Q: What surface does the binder cover on this target, a DUF1844 domain-containing protein?

A: It lies along a helix bearing both polar and nonpolar side chains, and reaches a leucine-rich stretch at the end of the chain. The structures and outcomes discussed here are all computed, not measured.

Q: The target sequence is MSTTKSIFSPTLGRGPSDQGQVERQIALEYLAEAWNSAEEDGLEKAALAHAALFAALATFVNLHGDEATADLIAQLPDRIRTGEYNLDRVLQ

The starting minibinder is SAELTPEEERELDEFLYAHGRRAVRTMEERRAAGKPIALVTYKAMYVLFLEQVARLPRPSPRLLEIRERWRRLLRELAAEEAAA

Folding the sequences together gives this model.
């Protein structure tokens, strides 16, 4: 099993990389399995989302530092407001 | 994509097919068992999957079949969740 662009958007992150895109796909599959297990154990979705966000931000700070992480995250408010994370669009 | 060699196209297609097949199987198995499915996360997985399929100029028939199967399953699960 072998898979970076973005933690908040498929297009956010470093430049094109076949390995990076594949690796993010694999990583999201691991997260989906963890979510399945946690929900089965009764954890609330909001708790899972909060924990995942905290861990992701800490990871980016460790890898890239405070300012680079802040710059990366600064793109997200506008993307959220324009509905990029309303994922039901992809199902139409 | 113009960036992929023929070997890379084949490898990506095989990876995406295997990935999609696992995702669909897991959702179907959990649905049949009455277990919760992390639907938002599987929708996010599908978004990334579609972006990678778009990199293939000639996706295999089996990959296109899994793409459609995944979409249909997500729509069914979303409808079931809304009804509950």
């Amino acid at each position: 099993m072998s898979t970076t662009k973005s933690i908040f958007s498929p297009t956010l992150g470093r430049g094109p990389s076949d390995q990076g895109q594949v690796e993010r796909q694999i990583a999201l599959e691991y997260l989906a399995e963890a979510w399945n297990s946690a929900e089965e154990d009764g954890l609330e979705k909001a708790a899972l989302a909060h924990a995942a966000l905290f861990a992701a931000l800490a990871t980016f700070v460790n890898l890239h530092g405070d300012e680079a992480t802040a710059d990366l995250i600064a793109q997200l408010p506008d993307r959220i407001r324009t509905g990029e994370y309303n994922l039901d669009r992809v199902l139409q | 994509s113009a960036e992929l060699t023929p070997e890379e196209e084949r490898e990506l297609d095989e990876f995406l097919y295997a990935h999609g097949r696992r995702a669909v199987r897991t959702m179907e198995e959990r649905r049949a068992a009455g277990k919760p499915i992390a639907l938002v996360t599987y929708k996010a997985m599908y978004v990334l999957f579609l972006e990678q399929v778009a990199r293939l100029p000639r996706p295999s028939p089996r990959l296109l079949e899994i793409r459609e199967r995944w979409r249909r399953l997500l729509r069914e699960l979303a409808a079931e969740e809304a009804a509950a």

How do I tell their residues apart?

A: Mutated positions are the binder's, and the residues they touch are the target's. Each variant is built on the best design so far and compared with it.

Q: Take T to I at position 41, Y to F at 46 and L to N at 48. T41 touches A32, Y46 touches V90 and L91, and L48 meets P10 and L28. Does this undermine the predicted binding?

A: No, it builds on it, and all three mutations carry forward. I41 reaches L31, A32 and W35, F46 keeps L91, and N48 hydrogen-bonds to R24, Q25 and the Q21 backbone. Broader nonpolar contact and new polar partners may both help.

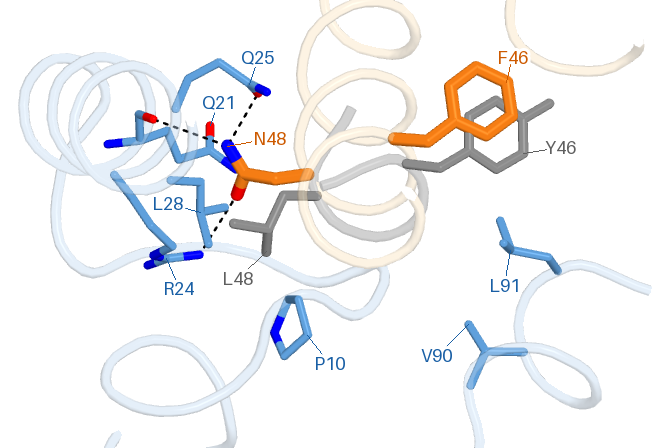
L to N at 48 and Y to F at 46 near Q21, R24, Q25 and L91, with old side chains gray, new ones orange and target residues blue. Throughout, dashed lines are the polar contacts of just the one model drawn; the text counts only contacts that most of the models share.

Q: Next come R to K at 30, K to A at 43, F to M at 49 and L to F at 50. R30 and K43 form salt bridges with E40 and D88, F49's backbone bonds to Q25, and L50 grazes L91. Predicted gain, loss or neutral?

A: A large loss, and the binder shifts. K30 pairs with E33 instead, A43 hardly reaches the target, M49 rests on Q25 and F50 finds no steady partner. Losing both original salt bridges probably hurts.

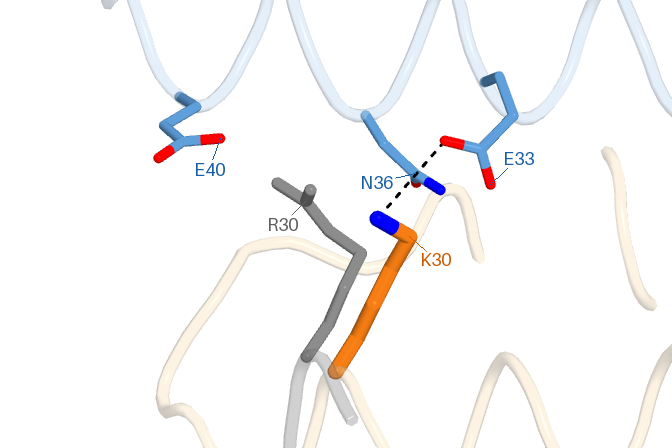
R to K at 30, beside E33, N36 and E40.

Q: Consider F to M at 15, R to D at 30, A to G at 38 and I to A at 41. F15 covers V22, Q25 and I26, R30 pairs with E40, and A38 and I41 flank W35. Is predicted binding tighter or looser?

A: Much looser, with no reliable placement of the binder. Smaller side chains and an acid near E40 are plausible causes.

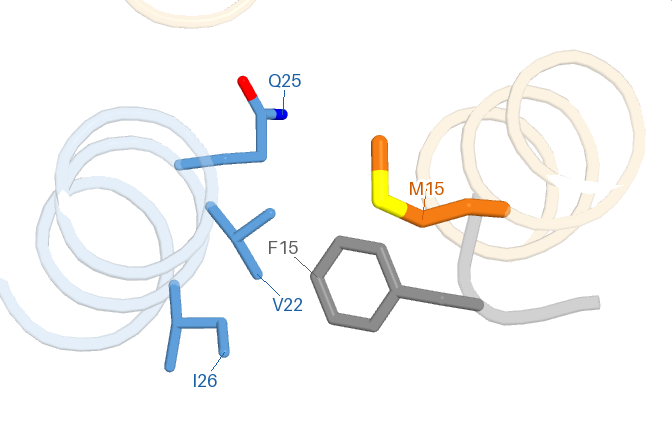
F to M at 15, beside V22, Q25 and I26.

Q: Now I to S at 37, Y to G at 42, N to D at 48 and R to Q at 55. I37 brushes N36, Y42 bonds to it, N48 bonds to Q25, and R55 pairs with D18. Does the modelled interface suffer?

A: Yes, badly, and no trustworthy arrangement emerges. Glycine removes a ring and may loosen the binder's helix, while glutamine cannot form a salt bridge.

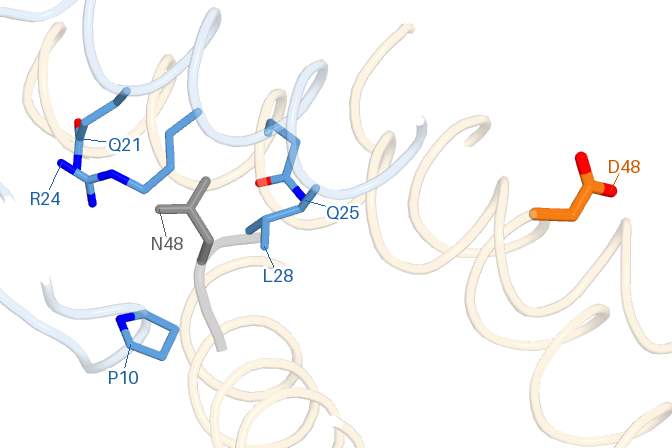
N to D at 48 near Q21, R24 and Q25, with the variant laid onto the earlier pose.

Q: How does the prediction label R to Y at 30, M to Y at 45, L to Q at 50 and E to K at 51? R30 holds N36 and E40, M45 lies on L28 and E29, L50 skims L91, and E51 touches T11.

A: A large loss. Y45 keeps similar neighbors, Q50 and K51 contribute little contact, and Y30 merely rests on N36. The missing E40 salt bridge is again a suspect.

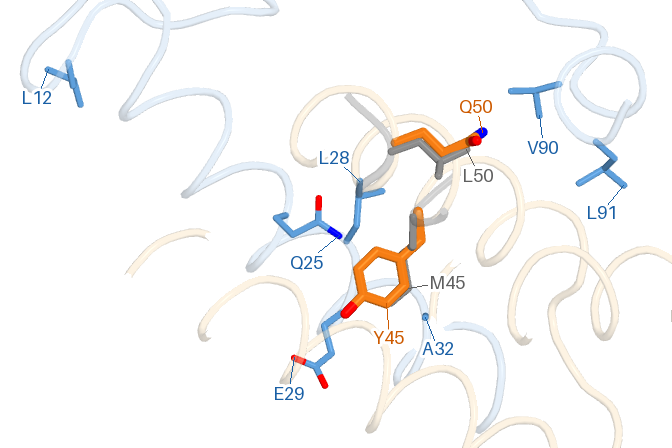
M to Y at 45 and L to Q at 50, near Q25, L28, E29 and V90.

Q: Suppose R to W at 22, I to V at 41, Q to K at 52 and R to K at 55. The arginines pair with E29 and D18, I41 sits by W35, and Q52 bonds to Q25. Tighter or looser in the model?

A: Far looser. V41 keeps the same partners, W22 lies against E29 and E33, and both lysines bond to Q21. Both salt bridges vanish, suggesting that positive charge alone is not enough at 55.

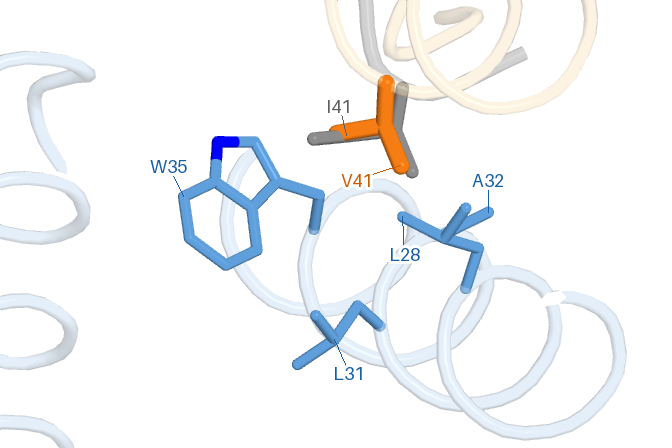
I to V at 41, beside L31, A32 and W35.

Q: What about F to Y at 15, A to S at 44, N to D at 48 and R to G at 55? F15 spans V22 to I26, A44 grazes L28, N48 bonds to Q21, R24 and Q25, and R55 pairs with D18. Is predicted binding undermined?

A: Yes, severely. Y15 keeps only V22, S44 remains marginal and G55 loses contact. D48 gains a salt bridge with R24, but that apparently cannot offset the losses, including its bonds to Q21 and Q25.

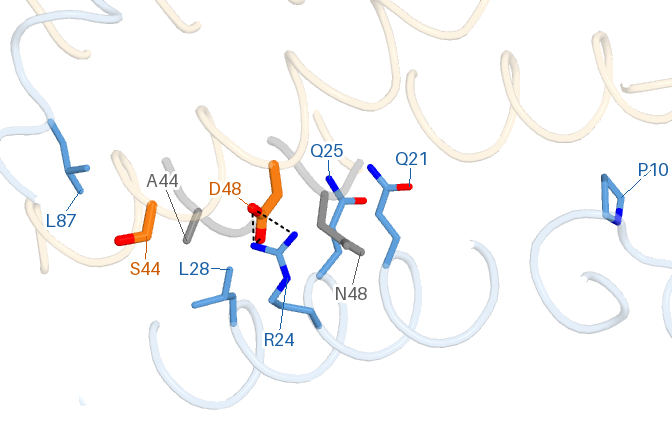
N to D at 48 and A to S at 44, near R24, Q25 and L28.

Q: Take R to N at 22, T to N at 26, R to H at 30 and F to L at 49. The arginines pair with E29 and E40, T26 brushes N36, and F49's backbone bonds to Q25. Computed gain, loss or neutral?

A: A heavy loss. N26 bonds to E33, H30 touches N36 and L49 touches Q25, but both salt bridges go. N22 and H30 probably lack the reach and charge.

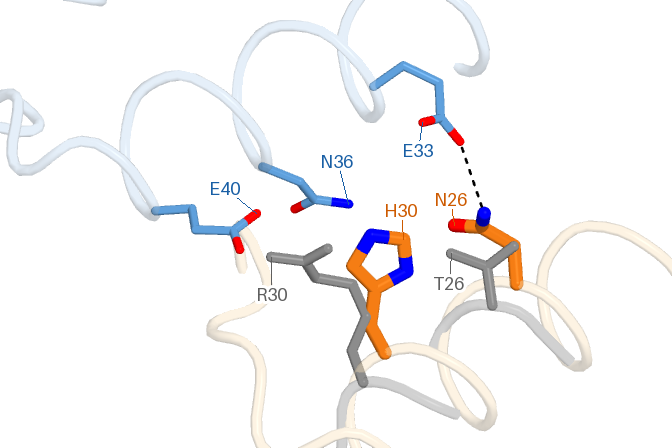
R to H at 30 and T to N at 26, near E33, N36 and E40.

Q: Next are H to L at 19, A to H at 38 and F to V at 46. H19 bonds to Q25 and E29, A38 sits against W35, and F46 against L91. Is binding expected to tighten or loosen?

A: To loosen greatly. H38 adds contacts with E39 and K45, V46 keeps L91, and L19 keeps its neighbors without bonding to them. Fewer hydrogen bonds to Q25 may matter, though the contacts do not fully explain the drop.

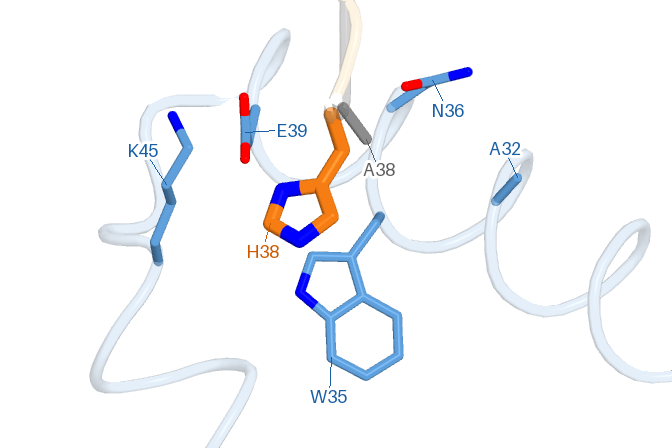
A to H at 38, near W35, E39 and K45.

Q: Consider H to T at 19, A to L at 44 and N to I at 48. H19 and N48 both bond to Q25, while A44 just reaches L28. Does that set the prediction back?

A: No, it keeps pace, and the best design so far stays. T19 touches Q25, while L44 and I48 lie against L28. Nonpolar packing may compensate for the lost hydrogen bonds.

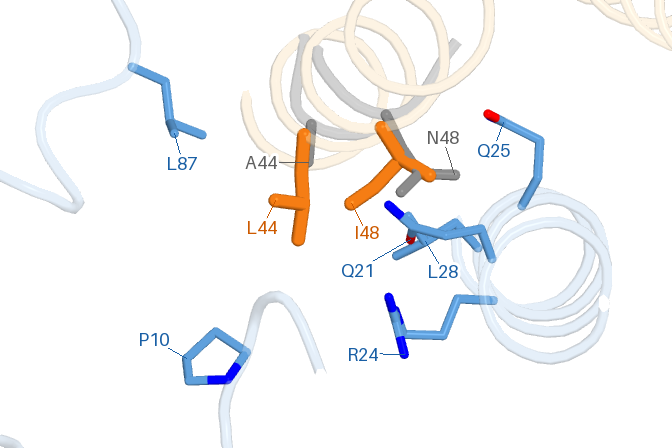
N to I at 48 and A to L at 44, near Q25 and L28.

Q: What is the predicted verdict on R to H at 22, I to A at 41 and E to Y at 51? R22 pairs with E29, I41 covers L31, A32 and W35, and E51 touches T11.

A: A large loss. A41 retains only A32, and H22 and Y51 scarcely meet the target. A broken salt bridge and thinner nonpolar contact are likely reasons.

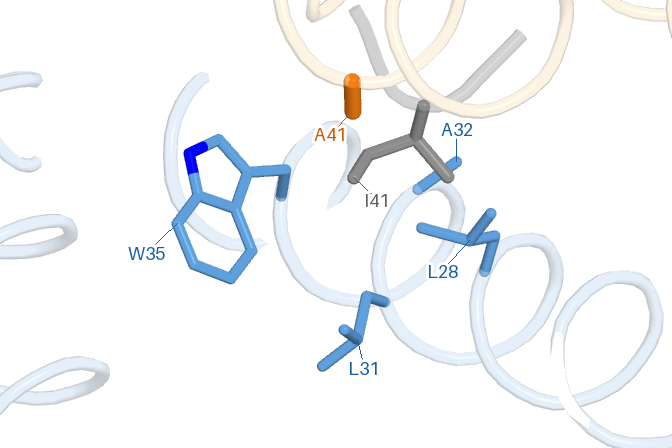
I to A at 41, beside L31, A32 and W35.

Q: Now H to Q at 19, A to V at 38 and E to S at 51. H19 bonds to Q25 and E29, A38 meets W35 and N36, and E51 meets T11. Tighter or looser, as modelled?

A: Much looser, with the binder's position uncertain. Branched valine might strain the binder's loop, but there are no dependable contacts to judge by.

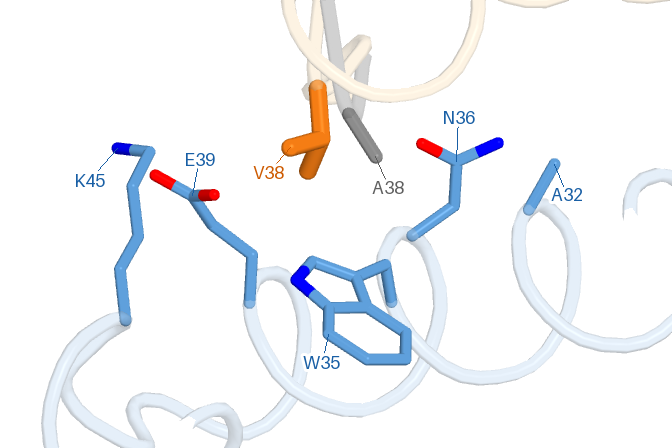
A to V at 38, near W35 and N36.

Q: Take A to P at 2, H to R at 19, K to L at 43 and Q to M at 52. A2 has no steady partner, H19 bonds to Q25 and E29, K43 pairs with D88, and Q52 bonds to Q25. Does this weaken predicted binding?

A: No, it improves it, and all four mutations carry forward. R19 forms a salt bridge with E29, L43 lies on L87, D88 and L91, and M52 covers Q21, V22 and Q25. P2 stays clear. The new charge pair and nonpolar contacts could each contribute.

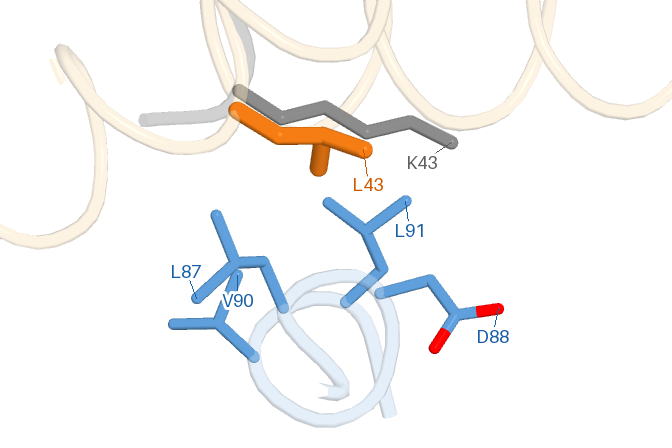
K to L at 43, beside L87, D88 and L91.

Q: How about L to K at 43, F to Y at 46 and M to Q at 52? L43 and F46 both touch L91, and M52 spans Q21 to Q25. Predicted gain, loss or neutral?

A: Neutral, so the best design so far stands. K43 regains the D88 salt bridge, Y46 covers V90 and L91, and Q52 bonds to Q25. This hints that R19 drives the previous gain, though no variant isolates it.

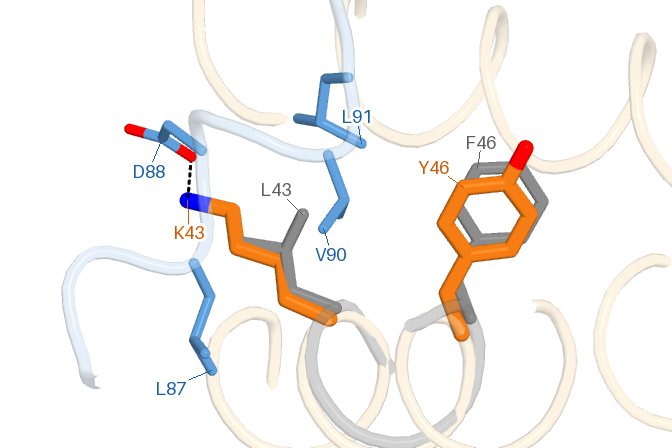
L to K at 43 and F to Y at 46, near D88, V90 and L91.

Q: Consider R to I at 30, P to L at 36, I to L at 37 and Y to W at 42. R30 and P36 meet E40, I37 skims E39, and Y42 bonds to N36. Is computed binding tighter or looser?

A: Far looser, without a credible docked structure. Isoleucine cannot pair with E40, and losing proline may reshape the binder's loop.

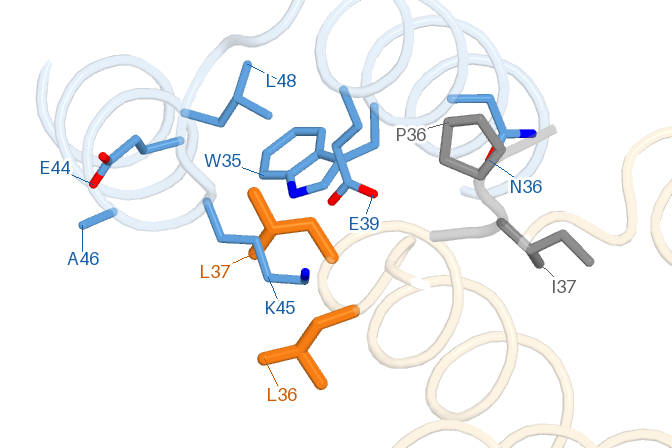
I to L at 37 and P to L at 36 near W35, N36 and E39, with the variant laid onto the earlier pose.

Q: Suppose L to M at 12, L to A at 50 and R to S at 71. L12 has no steady contact, L50 grazes V90, and R71 bonds to V90's backbone. Does the prediction suffer?

A: Yes, though less severely than in the other losses. M12 reaches V22, but A50 and S71 lose touch with the target, probably loosening the hold near V90.

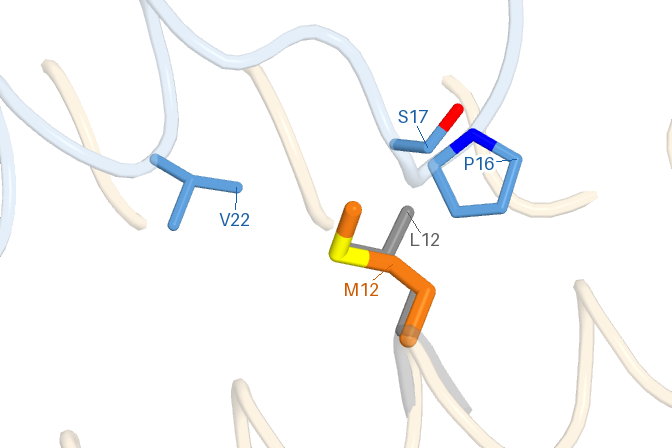
L to M at 12 near P16, S17 and V22, with the old binder laid onto the new pose.

Q: What label is predicted for L to I at 12, F to E at 15, A to I at 38 and L to V at 43? L12 stands clear, F15 covers V22, Q25 and I26, A38 meets W35, and L43 spans L87, D88 and L91.

A: A large loss, with the binder displaced. I38 keeps W35 and V43 keeps both leucines, but neither I12 nor E15 makes steady contact. A charged acid likely suits the V22 and I26 patch poorly.

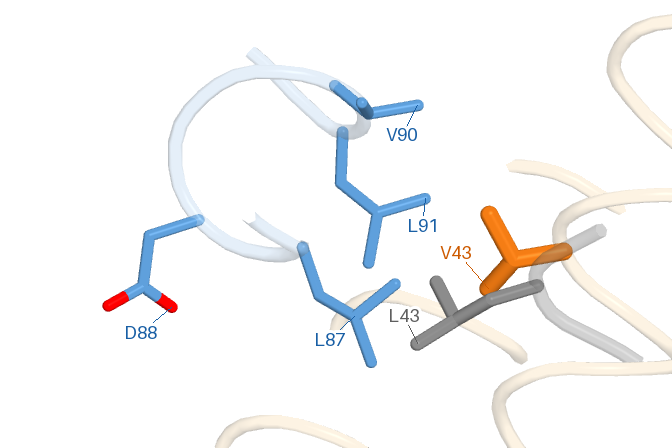
L to V at 43, beside L87, D88 and L91.

Q: Which design is best overall?

A: The one carrying P2, R19, I41, L43, F46, N48 and M52. It is predicted to bind far better than the start, with a confidently modelled interface.

Its sequence is SPELTPEEERELDEFLYARGRRAVRTMEERRAAGKPIALVIYLAMFVNFLEMVARLPRPSPRLLEIRERWRRLLRELAAEEAAA

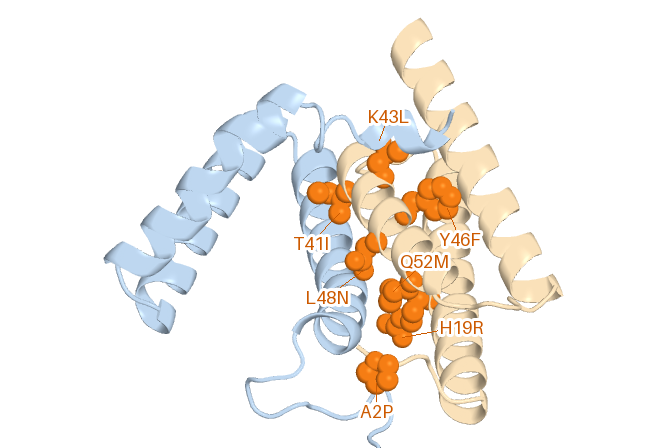
The final complex, with the target pale blue, the binder pale orange and side chains that differ from the start as orange spheres.

Q: What does this target want from a binder?

A: The predictions favor arginines facing its acids: binder positions 19 and 22 at E29, 30 at E40, and 55 at D18. They favor phenylalanine at 15 over V22 and I26, alanine at 38 and isoleucine at 41 beside W35, and tyrosine at 42 bonding to N36. Near V90 and L91, they favor an aromatic ring at 46 and arginine at 71.

Position 43 appears to accept leucine or lysine, 52 methionine or glutamine, and 48 asparagine or, alongside leucine at 44, isoleucine. The predictions disfavor replacing the arginines at 22, 30 and 55, shrinking 41, enlarging 38, or putting acids at 15 or 48. Since mutations always come in groups, each preference remains an inference.